Student: How can an antibody grip a surface made mostly of loops, where acidic and basic side chains mingle and water competes for every polar group? The target is a cysteine hydrolase from Lentisphaerota, possibly just one domain of it.

Target sequence: MKTALIVIDYINDIVHKDGKIPSCAEYVETNGIIKNLNCALENAREKGYLVIHVRVTFDKKYTAAGNVSPVFTKAREKNALEEGRWGTMFHEDVKVLQEEIIVSKHRISAFYNTDLEVYLRANRIERILIAGVSTNMAVELTVREAHDRDYFVEIIEDACASYNKEMHAFSIKVLSNIAKITDSGKI

Starting antibody Fv: VH: EVQLVQSGAEVKKPGDSLKISCKGSGYDFTKSYIGWVRQKPGKGLEWMGIIIIKNSNTRYSPSSLGQVSISVDKSISTAYLQWSSLKASDTAMYYCARGPEPTRETSGYSPFDYWGQGTLVTVSS VL: QSVLTQPPSVSAAPGQKVTISCSGSNSNSGFYLLSWYQQLPETAPKLLIYENDKRPSGIPDRFSGSKSGTSATLGITGLQTGDEADYYCGTLYGYTIPYVFGTGTKVTVL

A model of the two together, with the target as the first chain:
């Protein structure tokens, strides 16, 4: 099967201790999540899988954030997720290769109004491996949308993180009904 | 005093390999990045690529990708620019320049705040 | 794609003011915060302005930067013969957006 690895929101504002909305930073650091992600990335590259990095960004005026979302309102109030700033750079420990695809999104799902599906369909991708943060938000919504688009979906559980282990575990339990659960060592 | 000292001028022939160096001193080399900038005779500055010293991650301009290699030896605070096979069109002045690694307190845009003296590479038959 | 365009040359008499524009081909993040570099004849470039309008220590205040929309400007007041040089704008953003220098502007003191 033609396979892609999608890596969601490993950006400083979310996963770095100094980020402006570092909701996953403690989990990521204490559980070695980036090490596991880099393992999955290395294995995917060795197998010739398409690697896509996704990040949530807004312009300086937050035009796309709107006024109805609590999470995007908080991002605007904290000046978080601004494109062109350190907060939307990938975490320094994540090994992003120059030729790998970068997709910017402005909502929780990696699919919603982005070029992600263009890249997936143009490369005739049938199976999607998903890693990212947070497990219960961006990962979960992206998995659900991939399922409803008839992709074979696998979640690299040890390369996902949430606010805490309870939210992570619950999301994985729910998503196991629609996706295979795997880990970085099995990629 | 922050200094970047580059290796000396080179006269080479097409097809030769070459590795030029840039040694940093007077600052914490590992909390910075090194960029390489080319200036062909009579032309402007052309960014070639960058290396983040802490993790050795590199990024190249489209024209440099696959044409040169940027590397670092942290133990001697030295960055390198390397060709496997020089062309006559590689005749240029090559500068290294540094900047602080981006942090929360800086923008994602960092200046080249200190520059080496340049290494003239002449490639002719 | 990302091109920072500058006028090829400007000139003025000693004591006068010159301005040098820098504009991006798209108004994206690659033009968000700019630096300016001075290159005197046969020397390495020197940082003159960073983050649109900030001067490093040792740069006289007759050099100023500003940005309005998609256009940035370097101003040099009290022009001196020693200011005759090439001037470049440019930015560098982490790993993800390719960065280029501007096309360069030669300042001639008449």
């Amino acid at each position: 099967m033609k396979t892609a690895l999608i890596v969601i929101d490993y950006i400083n504002d979310i996963v770095h201790k100094d980020g402006k909305i570092p909701s996953c930073a403690e989990y990521v650091e204490t559980n070695g999540i980036i090490k596991n992600l880099n393992c999955a990335l290395e294995n995917a590259r060795e197998k010739g899988y398409l690697v896509i990095h996704v990040r949530v960004t807004f312009d300086k005026k937050y035009t796309a954030a709107g006024n109805v979302s609590p999470v995007f309102t908080k991002a605007r109030e904290k000046n978080a997720l601004e494109e062109g700033r350190w907060g939307t750079m990938f975490h320094e420990d994540v090994k992003v290769l120059q030729e790998e695809i970068i997709v910017s999104k402005h909502r929780i799902s990696a699919f919603y109004n982005t070029d992600l599906e263009v890249y997936l369909r143009a490369n005739r991708i049938e199976r999607i491996l998903i890693a990212g943060v947070s497990t219960n938000m961006a990962v979960e919504l992206t998995v659900r949308e991939a399922h409803d688009r008839d992709y074979f979906v696998e979640i690299i559980e040890d390369a996902c993180a949430s606010y805490n282990k309870e939210m992570h575990a619950f999301s994985i339990k729910v998503l196991s009904n629609i996706a295979k659960i795997t880990d970085s060592g099995k990629i | 005093e922050v200094q970047l000292v580059q290796s000396g001028a080179e006269v080479k022939k097409p097809g030769d390999s070459l590795k030029i160096s840039c040694k940093g001193s007077g600052y914490d080399f590992t909390k910075s990045y090194i960029g390489w900038v080319r200036q062909k005779p009579g032309k402007g500055l052309e960014w070639m690529g960058i290396i983040i010293i802490k993790n050795s991650n590199t990024r190249y301009s489209p024209s440099s990708l696959g044409q040169v290699s940027i590397s670092v030896d942290k133990s001697i605070s030295t960055a390198y620019l390397q060709w496997s096979s020089l062309k006559a069109s590689d005749t240029a002045m090559y500068y290294c320049a540094r900047g602080p690694e981006p942090t929360r307190e800086t923008s994602g845009y960092s200046p080249f705040d200190y520059w080496g003296q340049g290494t003239l590479v002449t490639v002719s038959s | 794609q990302s091109v920072l365009t500058q006028p090829p040359s400007v000139s003025a008499a000693p004591g006068q003011k010159v301005t040098i524009s820098c504009s991006g081909s798209n108004s994206n993040s690659g033009f968000y915060l700019l630096s300016w570099y001075q290159q005197l004849p046969e020397t390495a470039p020197k940082l003159l302005i960073y983050e649109n309008d900030k001067r490093p220590s040792g740069i006289p205040d007759r050099f100023s930067g500003s940005k309005s929309g998609t256009s940035a400007t370097l101003g040099i007041t009290g022009l001196q013969t020693g200011d005759e040089a090439d001037y470049y704008c440019g930015t560098l953003y982490g790993y993800t957006i390719p960065y280029v220098f501007g096309t360069g502007t030669k300042v001639t003191v008449l």

Tutor: Polar groups that give up water need well-placed partners in return. Each effect here rests on how a structure prediction model rates the interface, so structures and outcomes alike are computed, not measured. Numbering is sequential along each chain and follows no antibody scheme.

Student: The first step changes VH glycine 108 to lysine and VH tyrosine 109 to serine, both in CDR-H3. What do the originals touch?

Tutor: The starting design has no reliable placement on the target, so its contacts are unknown. Predicted binding is reduced. The variant cannot be placed either, and the two replacements cannot be judged separately.

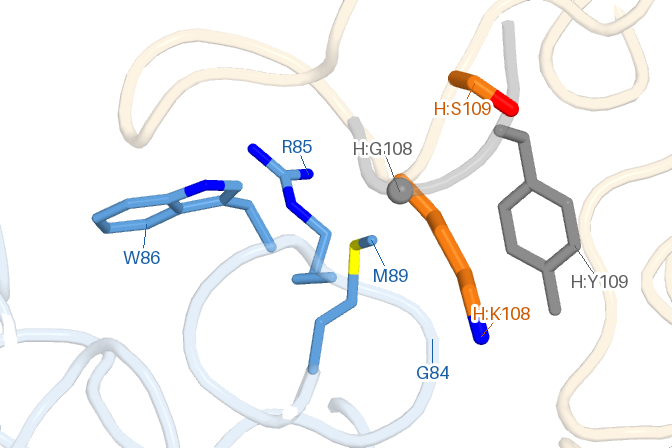
VH glycine 108 to lysine and tyrosine 109 to serine, with old side chains gray, new ones orange, and target Arg85, Trp86 and Met89 blue. Here and below, any dashes link polar atoms that lie close in one sampled model; a bond that most other predictions lack is treated as absent in the text.

Student: What about VH glycine 108 to arginine alone?

Tutor: That variant is less likely to bind, by the model. No contacts explain it, though the loop may need glycine's small size or flexibility.

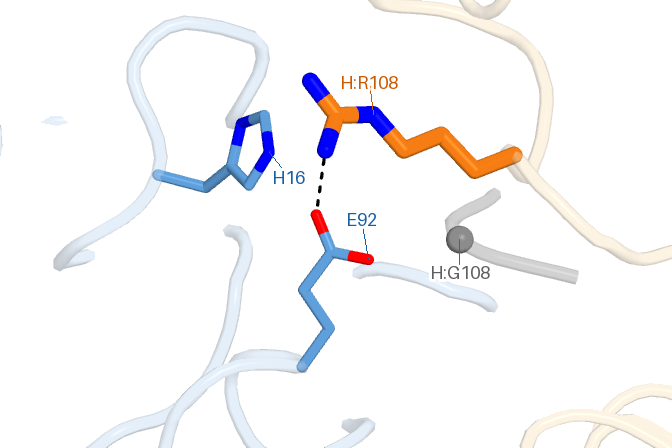
VH glycine 108 to arginine near target His16 and Glu92, with the old binder overlaid on the new pose.

Student: And VH arginine 104 to phenylalanine, in the same loop?

Tutor: Trading the positive charge for an aromatic ring reduces predicted binding. With the pose still uncertain, the cause is unclear.

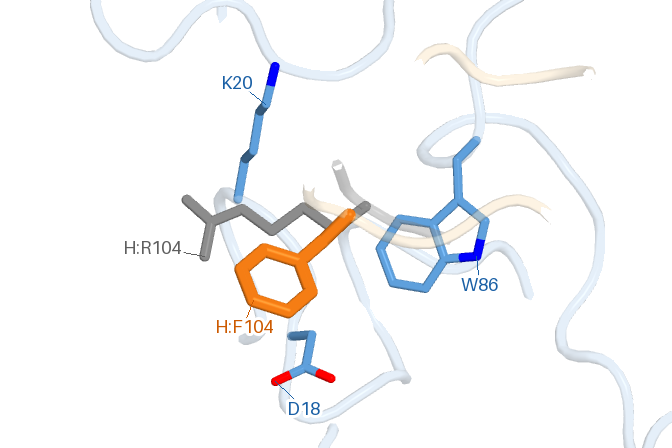
VH arginine 104 to phenylalanine beside target Asp18, Lys20 and Trp86.

Student: How does VH threonine 106 to leucine fare?

Tutor: A small polar CDR-H3 residue becomes larger and hydrophobic, and predicted binding is reduced, again without a dependable pose.

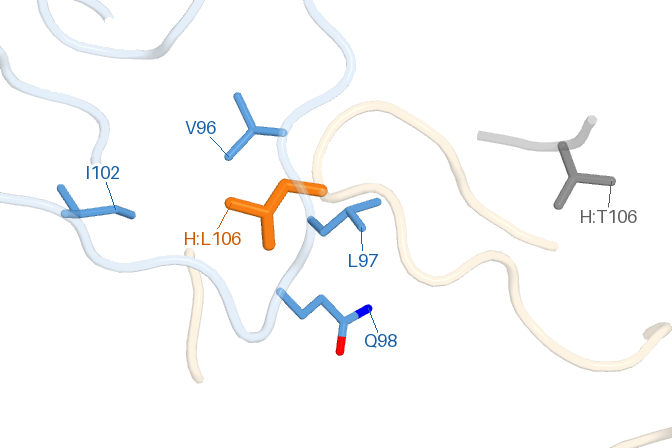
VH threonine 106 to leucine near target Val96, Leu97 and Gln98, with the old binder overlaid on the new pose.

Student: In CDR-L3, what comes of VL tyrosine 93 to tryptophan?

Tutor: With the larger ring, the antibody is less likely to bind, by the model. There are no trustworthy contacts to say why.

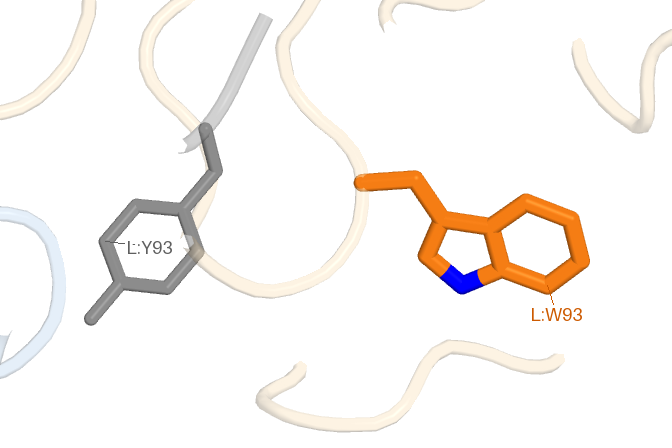
VL tyrosine 93 to tryptophan, with the old binder overlaid on the new pose and no target residue close enough to draw.

Student: Suppose VL tyrosine 93 to phenylalanine comes with VL serine 29 to valine, in CDR-L1?

Tutor: Each replacement removes a hydroxyl. Together they reduce predicted binding, and the placement stays unresolved.

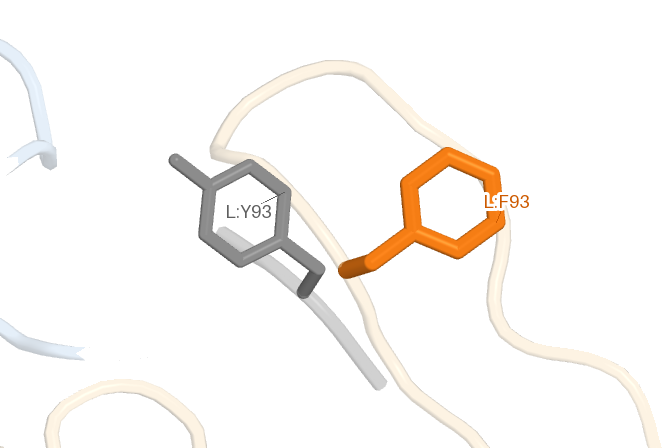
VL tyrosine 93 to phenylalanine, with the old binder overlaid on the new pose and no target residue within drawing range.

Student: What about VH asparagine 55 to tyrosine, in CDR-H2, with VH glycine 108 to methionine?

Tutor: Both add bulk. Predicted binding is reduced, with no credible pose to interpret, so the working design is still the starting sequence.

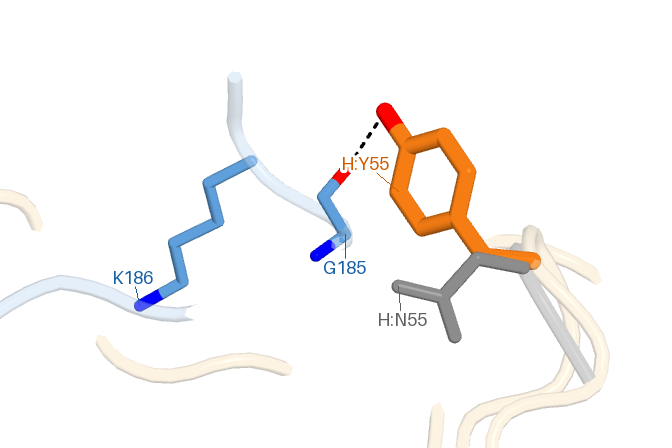
VH asparagine 55 to tyrosine near target Gly185 and Lys186, with the old binder overlaid on the new pose.

Student: And VH serine 107 to aspartate, in CDR-H3?

Tutor: The serine's contacts are unknown. Predicted binding is improved, and the replacement enters the working design. A credible pose now appears: VH Asp107 rests against target Arg85, forms a salt bridge with it, and hydrogen bonds to the backbone of target Trp86. The short carboxylate probably anchors the loop through a charge pairing that serine cannot offer.

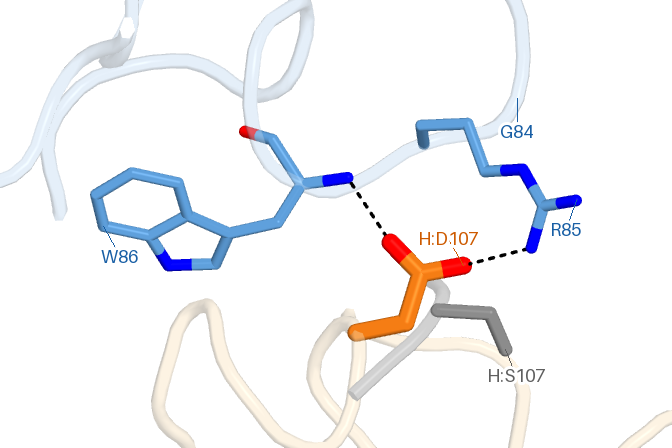
VH serine 107 to aspartate beside target Gly84, Arg85 and Trp86.

Student: What happens with VH asparagine 57 to glutamate?

Tutor: This CDR-H2 asparagine hydrogen bonds to the backbone of target Glu92 and Val94 and lies against target Lys95. The variant is far less likely to bind, by the model, and loses its defined pose. The target backbone seems to need a short, neutral amide, which can both donate and accept hydrogen bonds.

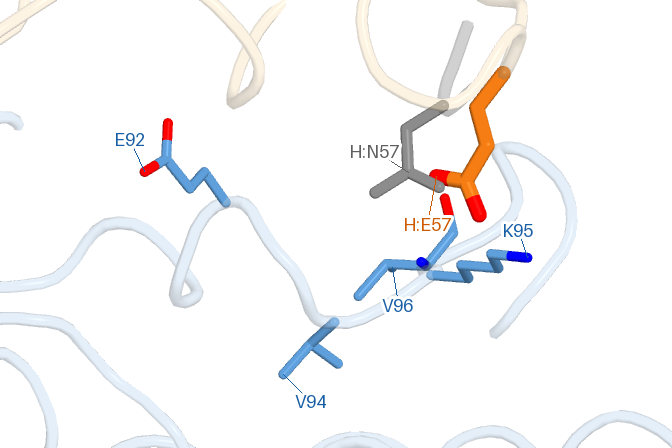
VH asparagine 57 to glutamate beside target Glu92, Val94 and Lys95.

Student: And VH lysine 54 to arginine, in that same loop?

Tutor: The lysine sits against target Glu92 in a salt bridge. Predicted binding is improved, so arginine joins the working design. It bridges to both Glu92 and Asp93 of the target, plausibly because its broad guanidinium group can span neighboring acids. Nearby, VH Tyr33 gains a hydrogen bond to target Glu92, as does VH Asn55 to target Asp93.

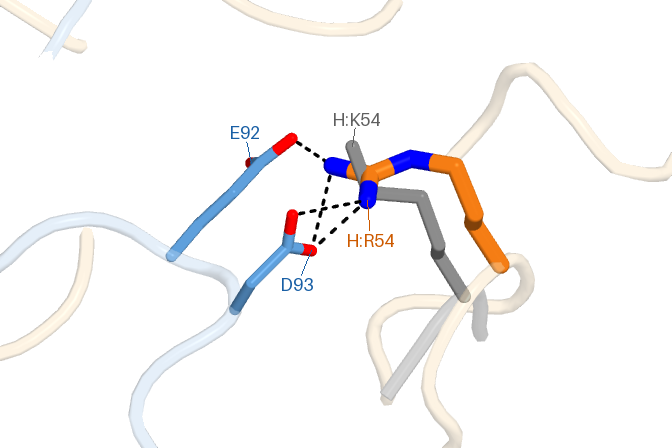
VH lysine 54 to arginine beside target Glu92 and Asp93.

Student: How about VH arginine 59 to lysine together with VH aspartate 107 to asparagine?

Tutor: VH Arg59, in CDR-H2, hydrogen bonds to the backbone of target Val96 and leans on target Gln98, while VH Asp107 holds target Arg85 and Trp86. Predicted binding is sharply reduced, and the pose becomes unreliable. Losing the charge that pairs with target Arg85 is a plausible cause, but either replacement could be responsible.

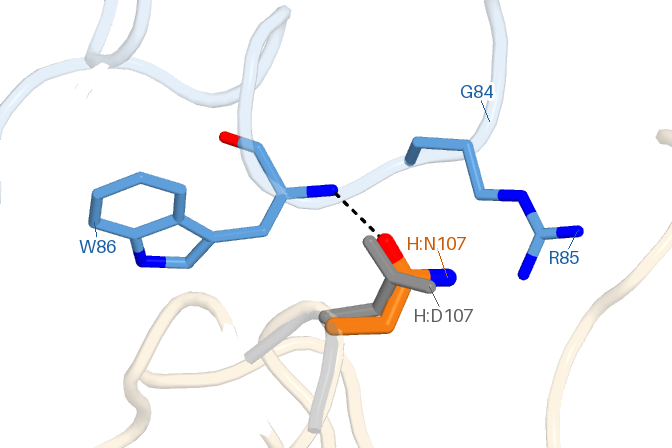
VH aspartate 107 to asparagine beside target Gly84, Arg85 and Trp86.

Student: What does VH glycine 108 to proline do?

Tutor: In the working design, the glycine only grazes target Trp86 and Met89. Proline makes binding much less likely, by the model, and leaves no settled pose. Arginine also fares worse here, as do lysine and methionine in their paired steps, so this position may need backbone freedom or lack room for a side chain.

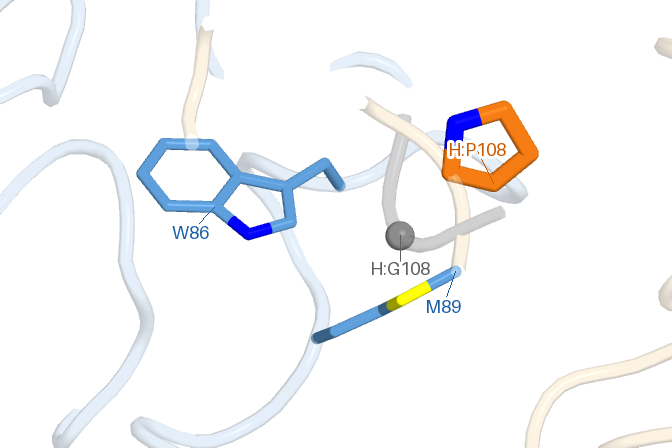
VH glycine 108 to proline near target Trp86 and Met89, with the variant overlaid on the earlier pose.

Student: And VH arginine 104 to lysine with VL threonine 96 to alanine?

Tutor: The arginine lies against target Asp18 and Trp86, and the CDR-L3 threonine against target Phe90. Predicted binding is greatly reduced, with no dependable placement. Both replacements may remove useful packing surface, but their shares are unknown.

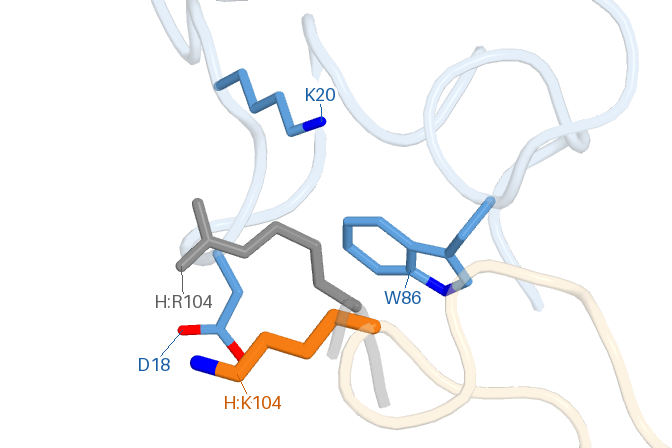
VH arginine 104 to lysine beside target Asp18, Lys20 and Trp86.

Student: What about VH asparagine 57 to tyrosine?

Tutor: The asparagine still bonds to the target backbone at Glu92 and Val94. With tyrosine, predicted binding is steeply reduced and the pose is uncertain. Since an acid and an aromatic ring both do poorly, the amide's size and bonding geometry probably matter.

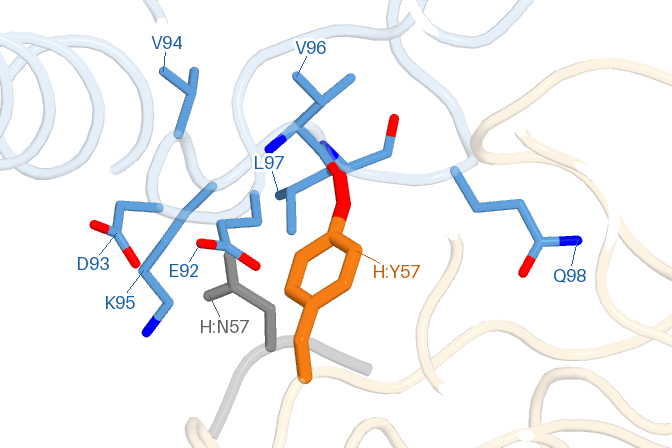
VH asparagine 57 to tyrosine beside target Glu92 through Gln98.

Student: And VH isoleucine 52 to histidine with VH proline 102 to threonine?

Tutor: The CDR-H2 isoleucine presses against target Glu92, which the CDR-H3 proline just brushes. This variant is more likely to bind, by the model, and both replacements are kept. VH His52 still meets target Glu92, while VH Thr102 has no consistent target contact. Elsewhere, VL Tyr95 settles against target Arg55 and Met89, and VH Arg59 stops leaning on target Gln98. Histidine may be a better polar neighbor for the acid, or removing proline may let the loop adjust, but the step isolates neither.

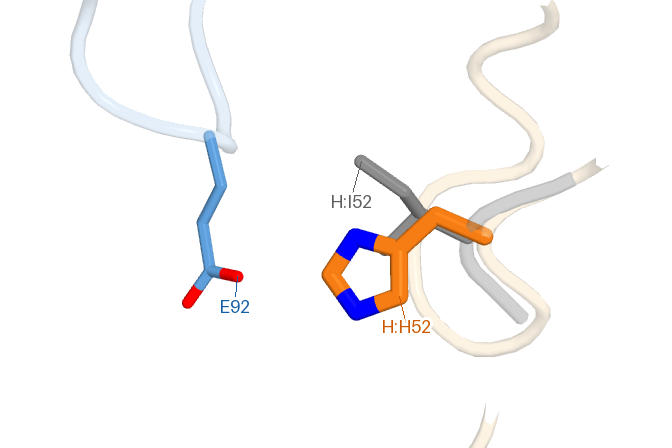
VH isoleucine 52 to histidine beside target Glu92.

Student: Which design comes out best overall?

Tutor: The one carrying His52, Arg54, Thr102 and Asp107 in VH, with VL unchanged. Its predicted binding is greatly improved over the start, although confidence in the modelled interface is only moderate.

Final sequence: VH: EVQLVQSGAEVKKPGDSLKISCKGSGYDFTKSYIGWVRQKPGKGLEWMGIIHIRNSNTRYSPSSLGQVSISVDKSISTAYLQWSSLKASDTAMYYCARGPETTRETDGYSPFDYWGQGTLVTVSS VL: QSVLTQPPSVSAAPGQKVTISCSGSNSNSGFYLLSWYQQLPETAPKLLIYENDKRPSGIPDRFSGSKSGTSATLGITGLQTGDEADYYCGTLYGYTIPYVFGTGTKVTVL

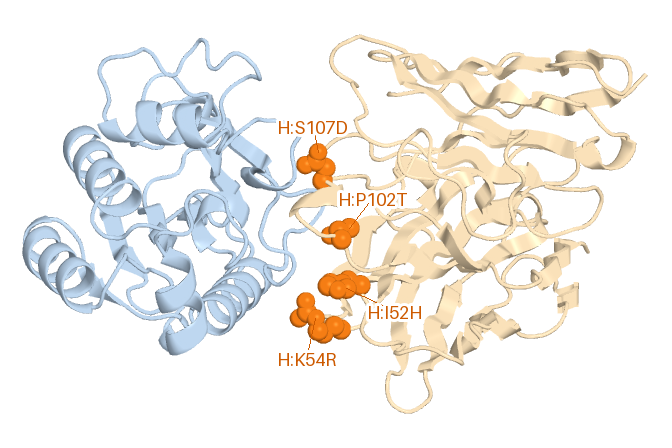
The whole final complex, with the target pale blue, the binder pale orange, and side chains that differ from the start as orange spheres.

Student: So what does this target want from a binder?

Tutor: The predictions favor charges matched locally: arginine at VH 54 for target Glu92 and Asp93, and aspartate at VH 107 for target Arg85. They also favor hydrogen bonds to the target's loop backbone, from VH Asn55 to Glu92, VH Asn57 to Glu92 and Val94, and VH Arg104 to Asp18. Framework VH Tyr60 adds a backbone hydrogen bond with target Gln98.

Packing comes from VH Arg104 against target Lys20 and Trp86, and from the ring of VL Tyr95 against target Arg55 and Met89. VH His52 and Thr102 are supported only as a pair. VH Glu101 sits near target Glu92, a possible repulsion that no step tests.

The predictions argue against replacing VH Asn57 or Gly108, and against putting phenylalanine at VH 104 or leucine at VH 106. Even conservative replacements at contact positions, made in pairs, can sharply reduce predicted binding, so shape and reach appear to matter alongside charge.